The target in this worked example is a putative restriction endonuclease domain-containing protein from Planosporangium, and the binder is a minibinder of 63 residues. Every structure described here was modelled, and whether each mutation strengthened or weakened binding was likewise a computer prediction that no experiment has checked.

Target sequence: MTMTESLVPPSAGWTVDDLYQLPDIGVRYELFDGSLLVSPAPALRHVRATTLLRNLLLTQAPRDLMIVEGAGVTIHSRRTYFIPDLCVIRAVSLDKDTDQLDQDDMLLAVEVLSPSNPGNDLVLKRHYYASGGIPQYWIVDPKARRLTVLTLDGDSYADRAVVEPGQVWQSEEPFPLAIDPADFL

Starting design: SAIDRLREALISLAEKYGYPASTLEEQLRQLLDAAKDSYGFDPSDLNEDIKEIVEEYKRRQRR

Predicted starting complex, target first:
């Protein structure tokens, strides 16, 4: 498990602009309150789950919504920046001449767990996505073969559903959809 | 090289924010470990390079 032992940077902390100074070394750079979070490249099982889920959502999404991989989102400030594995946004949000989304652009964030840092997705990102007002958060667990659907209830998420292969989950949010984890896990 | 590019960026950010050398070392080791398979290097081969970078930053802090 890779964790930053360091500690809050001095008063300002890092911003997304500081991440642009870092070289492309095949890792994911994220920020929470100015603190750097680094993740290695995902394993093929993670990539497969992400790709198949994206395809399933894309076939059902209305034309004014987009299913996007690897787009980063700032939450509350440029000092908190995450890159969900998938997100659902309004198509017009991609017309912006910027390198990142803000929290109001995102209708759904999806994180596919990896064995290295599941706590980031289960605790850290659950907190920040909720405080950012992102209406839904999905946690995909390839090891357990499970989809957990979280919906915003005030300033935190409530568990809406836990879906396993062979169960069809139907929802009107973020758009009318039906999915079975057997088709991507 | 990846460590040379990281050196310049990480020292610059460490100076900008004034954090301790131990933080720089931890970040550098975490970044290299996270990147090792993608770049095809063994982080243990870079221990002296890491120490050199950390000592350079320490020298700059003393100015």
């Amino acid at each position: 498990m890779t964790m930053t032992e360091s500690l809050v940077p001095p008063s300002a902390g890092w911003t997304v602009d500081d991440l642009y100074q870092l070289p492309d070394i095949g890792v994911r750079y994220e920020l929470f309150d100015g603190s750097l979070l680094v993740s290695p490249a995902p394993a093929l099982r993670h990539v497969r789950a992400t790709t198949l889920l994206r395809n399933l959502l894309l076939t059902q999404a209305p034309r004014d919504l987009m299913i996007v991989e690897g787009a980063g989102v700032t939450i509350h400030s440029r000092r908190t920046y995450f890159i969900p594995d998938l997100c659902v946004i309004r198509a017009v949000s991609l017309d912006k001449d910027t390198d990142q989304l803000d929290q109001d652009d995102m209708l759904l964030a999806v994180e596919v767990l990896s064995p290295s840092n599941p706590g980031n997705d289960l605790v850290l990102k659950r907190h920040y996505y909720a405080s950012g007002g992102i209406p839904q958060y999905w946690i995909v667990d390839p090891k357990a073969r499970r989809l957990t659907v979280l919906t915003l209830d005030g300033d935190s998420y409530a568990d809406r559903a836990v879906v396993e292969p062979g169960q069809v989950w139907q929802s009107e949010e973020p758009f009318p959809l039906a999915i079975d984890p057997a088709d991507f896990l | 090289s990846a460590i040379d590019r990281l050196r310049e960026a990480l020292i610059s950010l460490a100076e900008k924010y004034g954090y301790p050398a131990s933080t720089l070392e931890e970040q550098l080791r975490q970044l290299l470990d996270a990147a090792k398979d993608s770049y095809g290097f063994d982080p243990s081969d870079l221990n002296e390079d890491i120490k050199e970078i950390v000592e350079e930053y320490k020298r700059r802090q003393r100015r």

The starting design was predicted to sit with two helices and the loop after the first against the target. From helix 1, Arg5 and Leu6 packed on the target's Pro23, Leu6 also reached its Ile25, and Ala9 and Leu13 covered its Leu22. Leu13 also met target Trp14 and Asp18. Near the end of that helix, Lys16 formed a salt bridge with target Asp18, while Tyr17 packed around target residues Pro10 to Trp14 and hydrogen-bonded to Asp18 and to the backbone of Gly13. Tyr19, in the loop, packed on target Pro10 and Trp14. From helix 2, Leu31 packed on target Tyr29 and Val38, and Ala35 and Tyr39 packed on target Ile25. The surface to be covered was thus largely hydrophobic, with one acidic residue, Asp18, near its edge.

## Alanine 9 to leucine

Ala9 sat on helix 1, where its small side chain packed on target Leu22. The mutation put a much larger hydrophobic side chain there.

The predicted affinity flag was down, and by a wide margin, so the starting design remained the working design. The model could not place this mutant reliably on the target, so no new contacts can be described. A likely reason is size: leucine may be too bulky for a space that alanine filled.

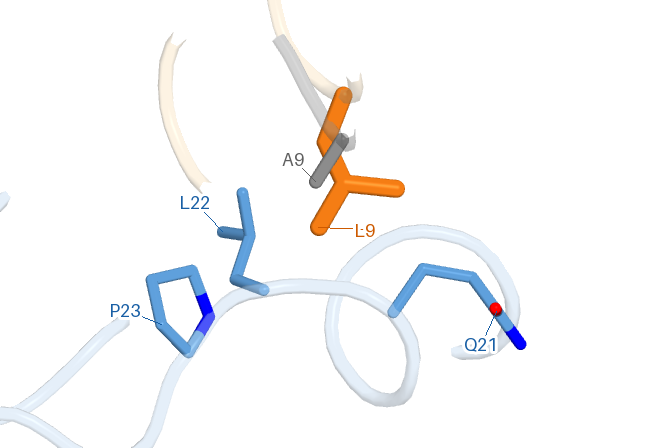
Alanine 9 to leucine, with the old side chain in gray, the new one in orange and target residues Gln21, Leu22 and Pro23 in blue. Each close-up shows one of several predicted models, with close polar atoms joined by dashes; a bond that most other predictions lack is treated as absent in the text.

## Glutamine 27 to methionine

Gln27, on helix 2, made only marginal contact with target Trp14. Methionine is of similar length but lacks the polar amide.

Predicted affinity after glutamine 27 to methionine stood far above that of the working design, and the mutation was carried forward. Met27 packed on target Leu7 and Trp14, and the binder's Tyr19 gained packing on target Pro9. The gain probably reflects a flexible hydrophobic side chain suiting a greasy, aromatic surface better than an amide did in this setting.

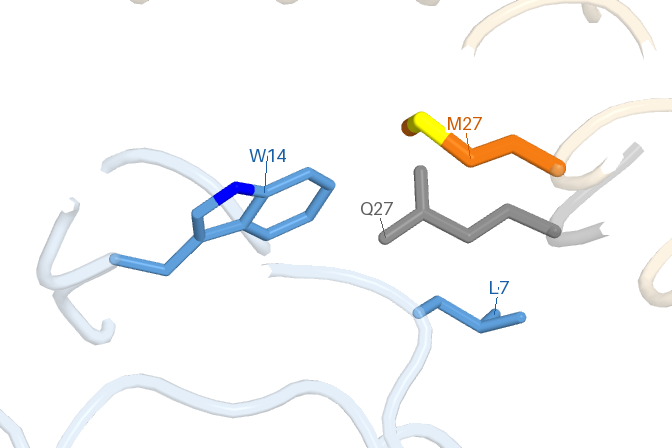
Glutamine 27 to methionine, shown with target residues Leu7 and Trp14.

## Alanine 9 to valine, serine 12 to asparagine, leucine 31 to isoleucine

This mutant combined three mutations. Ala9 packed on target Leu22, Ser12 only grazed target Gln21, and Leu31, on helix 2, packed on target Tyr29 and Val38.

The status of the triple mutant was predicted affinity retained from the working design, at about the same level, and none of the three was kept. Val9 packed on target Gln21 and Leu22, Asn12 held no lasting contact, and Ile31 kept both of leucine's partners. Binder Leu10 gained packing on target Leu22, but Ala2 and Leu6 lost contact with target Ile25, and Leu13 lost Leu22. These gains and losses may have cancelled; the separate effects cannot be told apart.

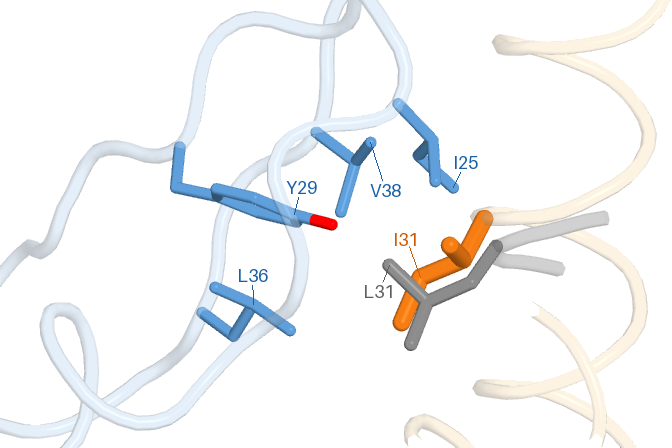
Leucine 31 to isoleucine, shown with target residues Ile25, Tyr29, Leu36 and Val38.

## Arginine 5 to glutamine, tyrosine 17 to lysine

Arg5 packed on target Pro23 and hydrogen-bonded to the backbone of target Asp24. Tyr17 packed on target Ala12, Gly13, Trp14 and Asp18, with hydrogen bonds to Asp18 and to the backbone of Gly13. The mutant altered both.

When the pair was introduced into the working design, predicted binding to the target declined greatly, and neither mutation was kept. Gln5 was left with a marginal contact to target Ile25, Lys17 had no steady partner, and the whole binder shifted. The salt bridge from Lys16 to target Asp18 was lost as well. Losing the aromatic ring of Tyr17 probably contributed, though the two mutations were not separated.

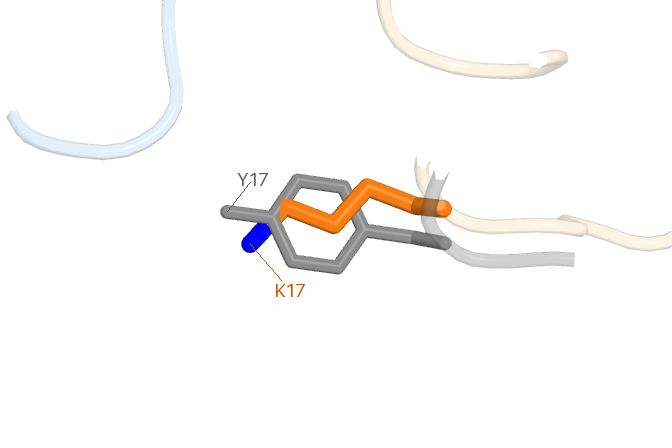
Tyrosine 17 to lysine, with the old binder laid onto the new pose; no target residue is close enough to be drawn.

## Leucine 13 to tryptophan, alanine 34 to serine

Leu13 packed on target Trp14, Asp18, Gln21 and Leu22 from helix 1. Ala34, on helix 2, lay at the margin of target Met1, Val27, Val38 and Pro40. Here one side chain became much larger and the other slightly more polar.

The affinity annotation for the pair was a large predicted decline from the working design, which stayed unchanged. The model gave no dependable placement, so the new contacts are unknown. Tryptophan's bulk in an already filled position is a plausible cause, but serine 34 cannot be excluded.

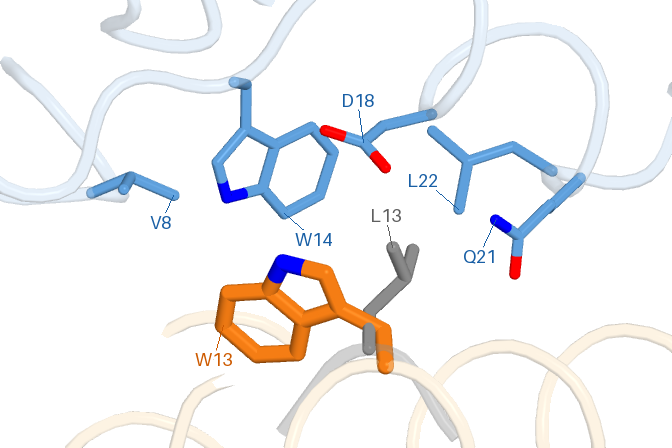
Leucine 13 to tryptophan, laid onto the earlier design's pose, with target residues Val8, Trp14, Asp18, Gln21 and Leu22.

## Tyrosine 19 to tryptophan

Tyr19, in the loop after helix 1, packed on target Val8 and Pro9 and hydrogen-bonded to target Trp14. The mutation kept an aromatic side chain but made it larger and removed the hydroxyl.

The predicted flag for tyrosine 19 to tryptophan was down, again by a wide margin, and Tyr19 was retained. Trp19 packed on target Trp14 but lost the hydrogen bond and the contacts with Val8 and Pro9. Binder Tyr17 also lost its packing on Trp14, and Ala2 its packing on Ile25. Aromatic character alone was apparently not enough; tyrosine's size and polar group may both matter.

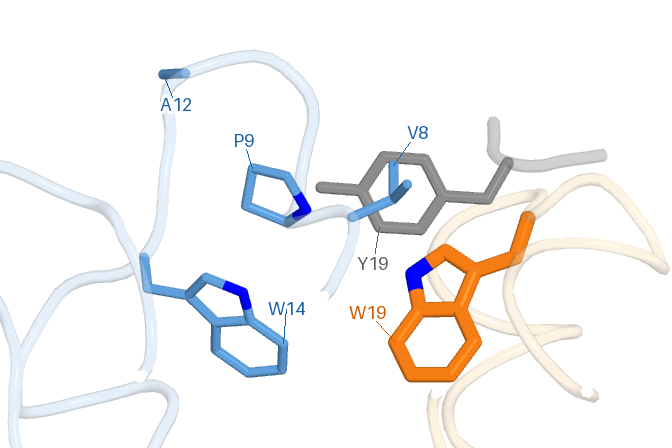
Tyrosine 19 to tryptophan, shown with target residues Val8, Pro9, Ala12 and Trp14.

## Leucine 10 to methionine, leucine 31 to isoleucine

Leu10, on helix 1, barely met target Leu22. Leu31 packed on target Tyr29 and Val38. Both mutations exchanged one hydrophobic side chain for another.

Predicted affinity after the double mutation stood plainly above that of the working design, and both changes were carried forward. Met10 packed on target Trp14 and Leu22, and Ile31 on target Tyr29 and Leu36. Ala2, Leu6 and Leu13 each lost a contact, so the gain was not simply a matter of more packing everywhere. Methionine's flexible side chain may have helped it reach Trp14, but the pair was tested together.

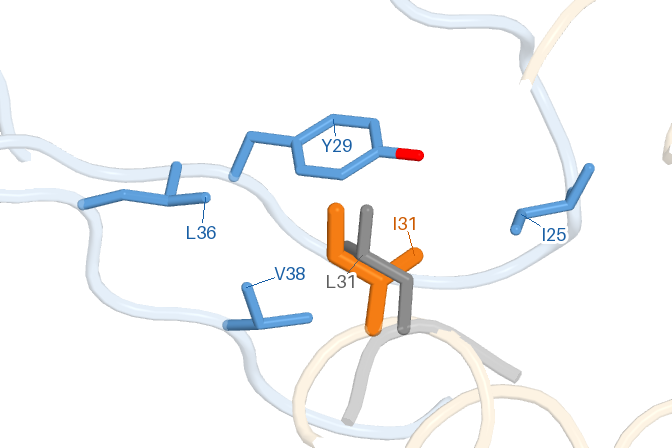
Leucine 31 to isoleucine, shown with target residues Ile25, Tyr29, Leu36 and Val38.

## Lysine 16 to glutamate

Lys16, on helix 1, formed a salt bridge with target Asp18. The mutation reversed its charge.

The status of lysine 16 to glutamate was predicted affinity diminished versus the working design, so lysine stayed. Glu16 lay close to target Asp18, negative beside negative. Ala2 and Tyr17 gained contacts, while Met10 lost Leu22 and Ile31 lost Tyr29. Charge repulsion is the likeliest reason for the decline.

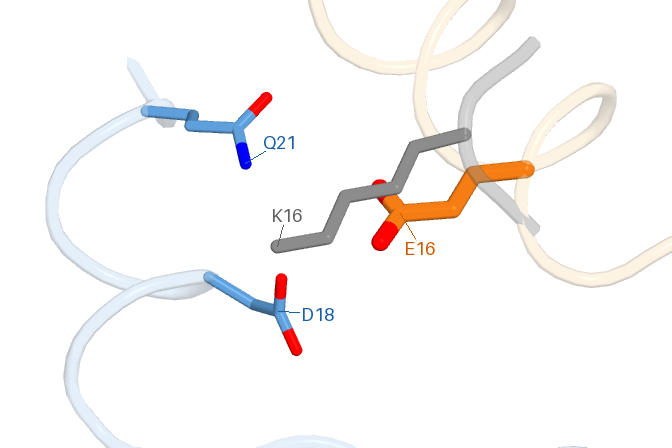
Lysine 16 to glutamate, shown with target residues Asp18 and Gln21.

## Alanine 2 to leucine, tyrosine 17 to histidine, methionine 27 to glutamine

Ala2, near the start of helix 1, made slight contact with target Pro23 and Ile25. Tyr17 packed on target Gly13, Trp14 and Asp18 and hydrogen-bonded to Asp18 and to the backbone of Gly13. Met27 packed on target Trp14 and Leu36. The third mutation restored the original glutamine.

When all three were introduced into the working design, predicted binding to the target improved plainly, and all three were carried forward. Leu2 packed on target Ile25. His17 kept its packing on Trp14 and its hydrogen bond to Asp18, though not its contacts with Gly13. Gln27 packed on the same two residues as methionine had. Arg5 now hydrogen-bonded to the backbone of Asp24, and Tyr19 packed on Ala12 and Trp14. The larger hydrophobic side chain at position 2 may have helped, but no single mutation can be credited.

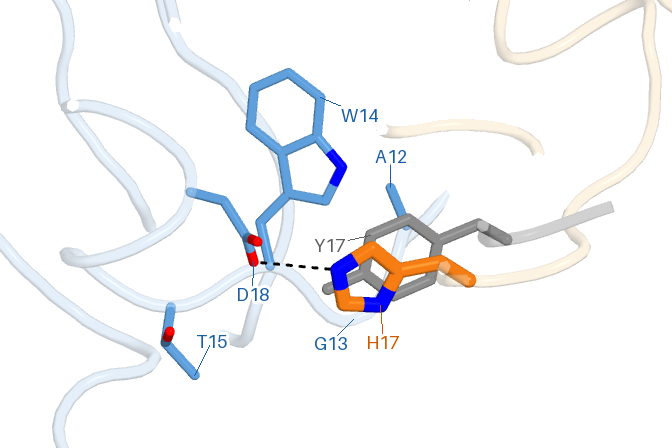
Tyrosine 17 to histidine, shown with target residues Ala12, Gly13, Trp14, Thr15 and Asp18.

## Arginine 5 to isoleucine, alanine 34 to phenylalanine

Arg5 hydrogen-bonded to the backbone of target Asp24. Ala34 packed on target Val27, Val38, Ser39 and Pro40. Both positions received larger or greasier character: isoleucine for a charged chain, phenylalanine for a very small one.

The affinity annotation for this pair was a large predicted decline from the working design, and neither mutation was kept. Ile5 packed on target Pro23. Phe34 kept Val38, Ser39 and Pro40 but lost Val27; elsewhere, Ile31 lost Val38 and Tyr39 lost its hydrogen bond to the backbone of Ile25. Phenylalanine's bulk may have disturbed helix 2, although the pair leaves this unproven.

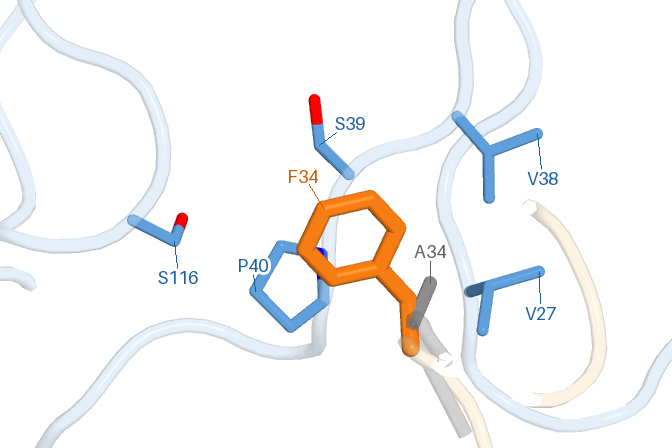
Alanine 34 to phenylalanine, shown with target residues Val27, Val38, Ser39, Pro40 and Ser116.

## Leucine 2 to isoleucine, leucine 6 to glutamine

Leu2 packed on target Ile25, and Leu6 on target Pro23. One mutation changed the shape of a hydrophobic side chain; the other introduced a polar amide.

The predicted flag for the pair was down, far below the working design, and both leucines stayed. Ile2 and Gln6 kept the same partners, and the only listed loss was binder Gln30's packing on target Leu37. The contacts therefore do not account for so large a drop. A polar group at position 6, against proline, is one possible cause.

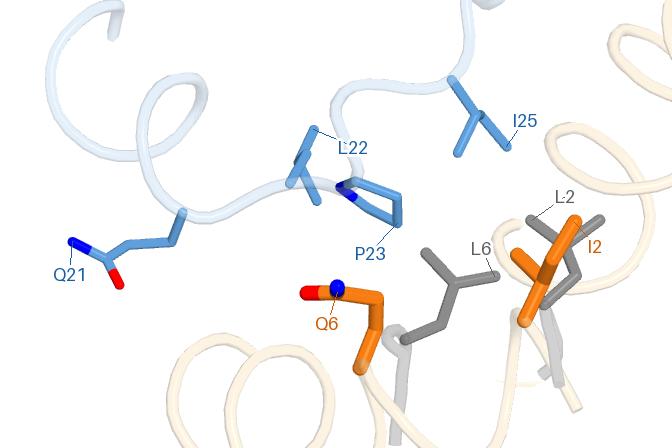
Leucine 6 to glutamine and leucine 2 to isoleucine, shown with target residues Gln21, Leu22, Pro23 and Ile25.

## Arginine 5 to leucine

Arg5 hydrogen-bonded to the backbone of target Asp24. Leucine cannot make that bond with its side chain.

Predicted affinity after arginine 5 to leucine stood about level with that of the working design, and arginine was kept. Leu5 packed on target Pro23 instead. Hydrophobic contact may have compensated for the lost hydrogen bond.

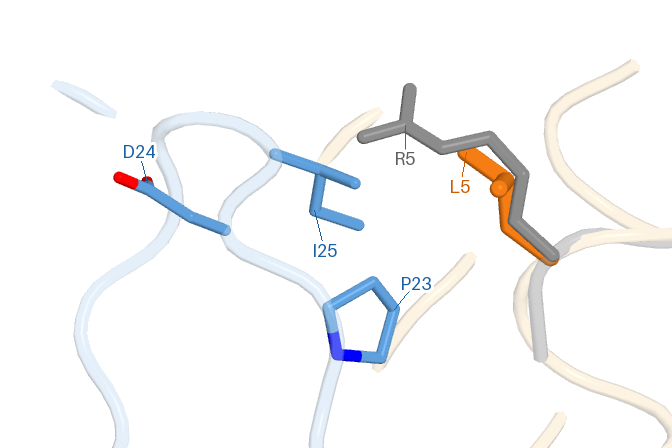
Arginine 5 to leucine, shown with target residues Pro23, Asp24 and Ile25.

## Arginine 5 to methionine, lysine 16 to arginine

Arg5 again began with its hydrogen bond to the backbone of target Asp24, and Lys16 with its salt bridge to target Asp18.

The status of the double mutant was predicted affinity retained from the working design, or nearly so, and neither mutation was carried forward. Met5 packed on target Pro23 and Ile25, and Arg16 preserved the salt bridge. Hydrophobic packing at 5 and an unchanged positive charge at 16 would fit this result.

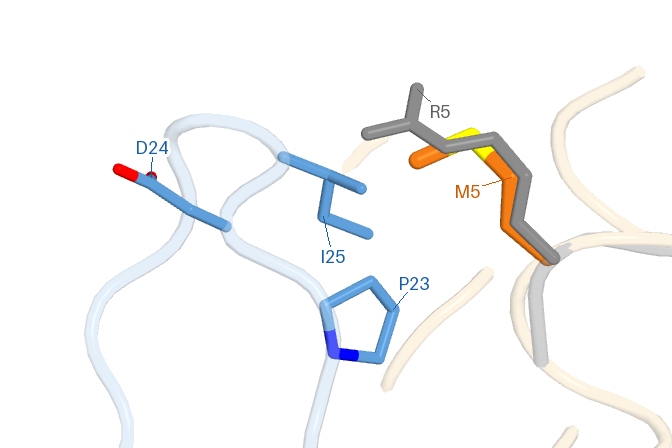
Arginine 5 to methionine, shown with target residues Pro23, Asp24 and Ile25.

## Leucine 13 to isoleucine, glutamate 26 to serine

Leu13 packed on target Trp14, Asp18, Gln21 and Leu22. Glu26, on helix 2, only skirted target Pro9 and Pro10.

When the pair was introduced into the working design, predicted binding to the target declined, and neither mutation was kept. Ile13 touched the same four residues, and Ser26 held no steady contact. Ala9 gained Leu22, but His17 lost Trp14, Tyr19 lost Ala12 and Gln30 lost Leu37. The contacts at position 13 do not explain the decline; isoleucine's different shape may have unsettled its neighbours.

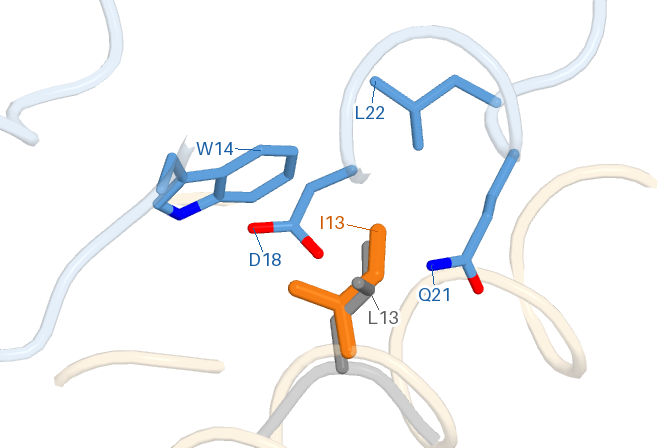
Leucine 13 to isoleucine, shown with target residues Trp14, Asp18, Gln21 and Leu22.

## Lysine 16 to alanine

Lys16 still formed its salt bridge with target Asp18. Alanine removed both the charge and most of the side chain.

The affinity annotation for lysine 16 to alanine was essentially no predicted departure from the working design, which kept its lysine. Ala16 had no steady target contact. The salt bridge therefore seems to have added little net binding, whereas a negative charge at the same position had been costly.

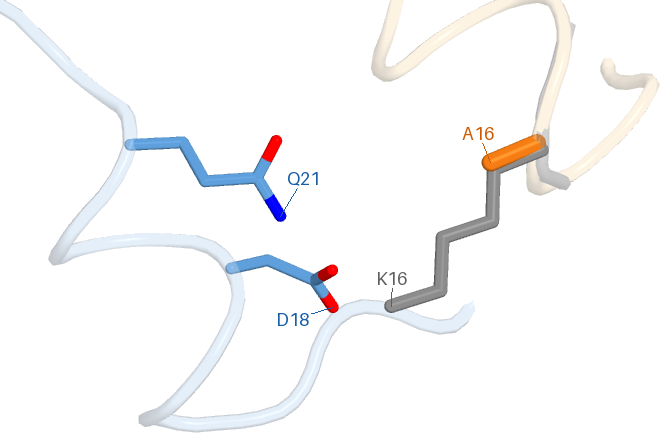
Lysine 16 to alanine, shown with target residues Asp18 and Gln21.

## Serine 12 to histidine, glutamine 27 to methionine

Ser12 barely met target Gln21, while Gln27 packed on target Trp14 and Leu36. The second mutation returned methionine to position 27, now in a changed background.

The predicted flag for the pair was down, and neither mutation was kept. His12 gained a hydrogen bond to target Gln21, but Met27 packed on Trp14 alone. Met10 lost its packing on Trp14, and Gln30 lost Leu37. Methionine's value at 27 may depend on its neighbours, though histidine 12 could also be responsible.

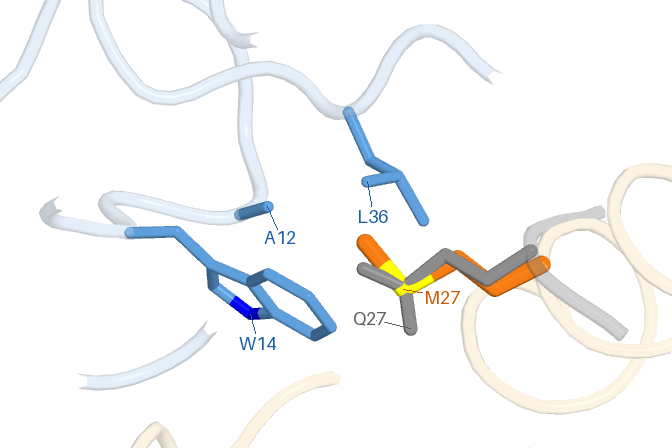
Glutamine 27 to methionine, shown with target residues Ala12, Trp14 and Leu36.

## Tyrosine 19 to asparagine

Tyr19 packed on target Ala12 and Trp14 and hydrogen-bonded to Trp14. Asparagine is polar but smaller, with no aromatic ring.

Predicted affinity after tyrosine 19 to asparagine stood below that of the working design, and tyrosine was kept. Asn19 packed on target Ala12 and hydrogen-bonded to its backbone, but lost Trp14 entirely. Arg5, Gln30 and Ala34 each lost a contact too. The missing aromatic ring is the likely reason.

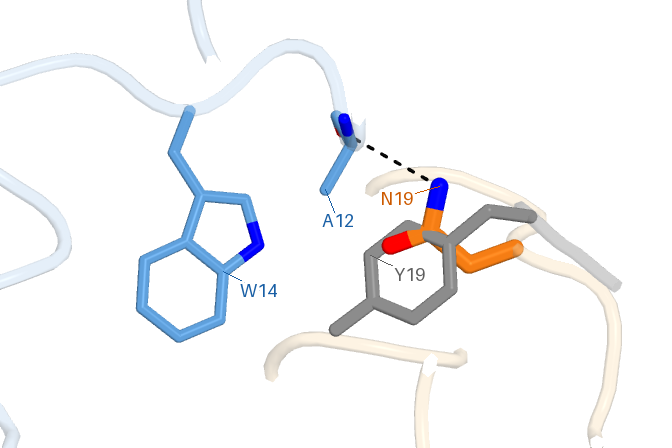
Tyrosine 19 to asparagine, shown with target residues Ala12 and Trp14.

## The final design

The best design overall was the one produced by the mutant that joined leucine 2, histidine 17 and glutamine 27. It differs from the start by leucine 2, methionine 10, histidine 17 and isoleucine 31, and its predicted affinity was far above that of the starting design.

Final design: SLIDRLREAMISLAEKHGYPASTLEEQLRQILDAAKDSYGFDPSDLNEDIKEIVEEYKRRQRR

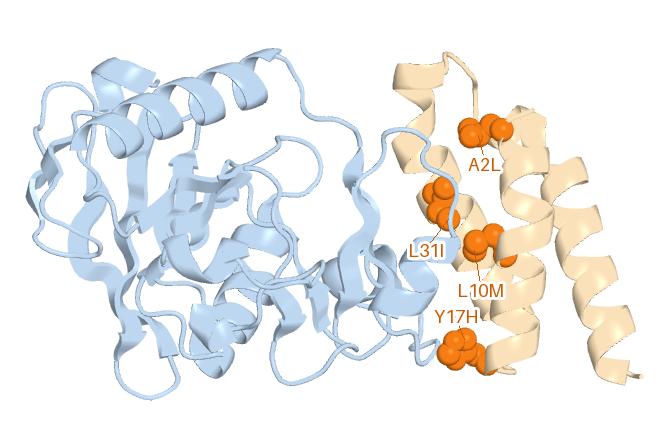
The whole final complex, with the target in pale blue, the binder in pale orange and the side chains that differ from the start as orange spheres.

## What this target wants from a binder

The predictions favor a hydrophobic face on helix 1. Leucines at 2 and 6 cover target Ile25 and Pro23, methionine at 10 reaches Trp14, and leucine at 13 spans Trp14 to Leu22. Position 9 should stay small: leucine was predicted to be very harmful there, while valine was tolerated in a combination. Both replacements of Leu13 coincided with declines, but each came with a second mutation.

Around target Trp14, tyrosine at 19 is the clearest preference, since tryptophan and asparagine each fared worse alone. Position 17 appears to suit an aromatic side chain that can hydrogen-bond to Asp18; tyrosine and histidine both served, while lysine appeared in a mutant that fell sharply.

Near target Asp18, position 16 should avoid negative charge. Lysine is acceptable, but alanine did about as well. Position 5 accepts arginine or leucine, and probably methionine.

On helix 2, isoleucine at 31 fits against target Tyr29, Leu36 and Val38, and alanine at 34 lies close to Val27, Val38, Ser39 and Pro40. Serine and phenylalanine at 34 both appeared in mutants that declined greatly, so keeping alanine is the cautious choice. At 27, methionine or glutamine may be preferred depending on the surrounding residues, a reminder to retest a mutation when its neighbours change.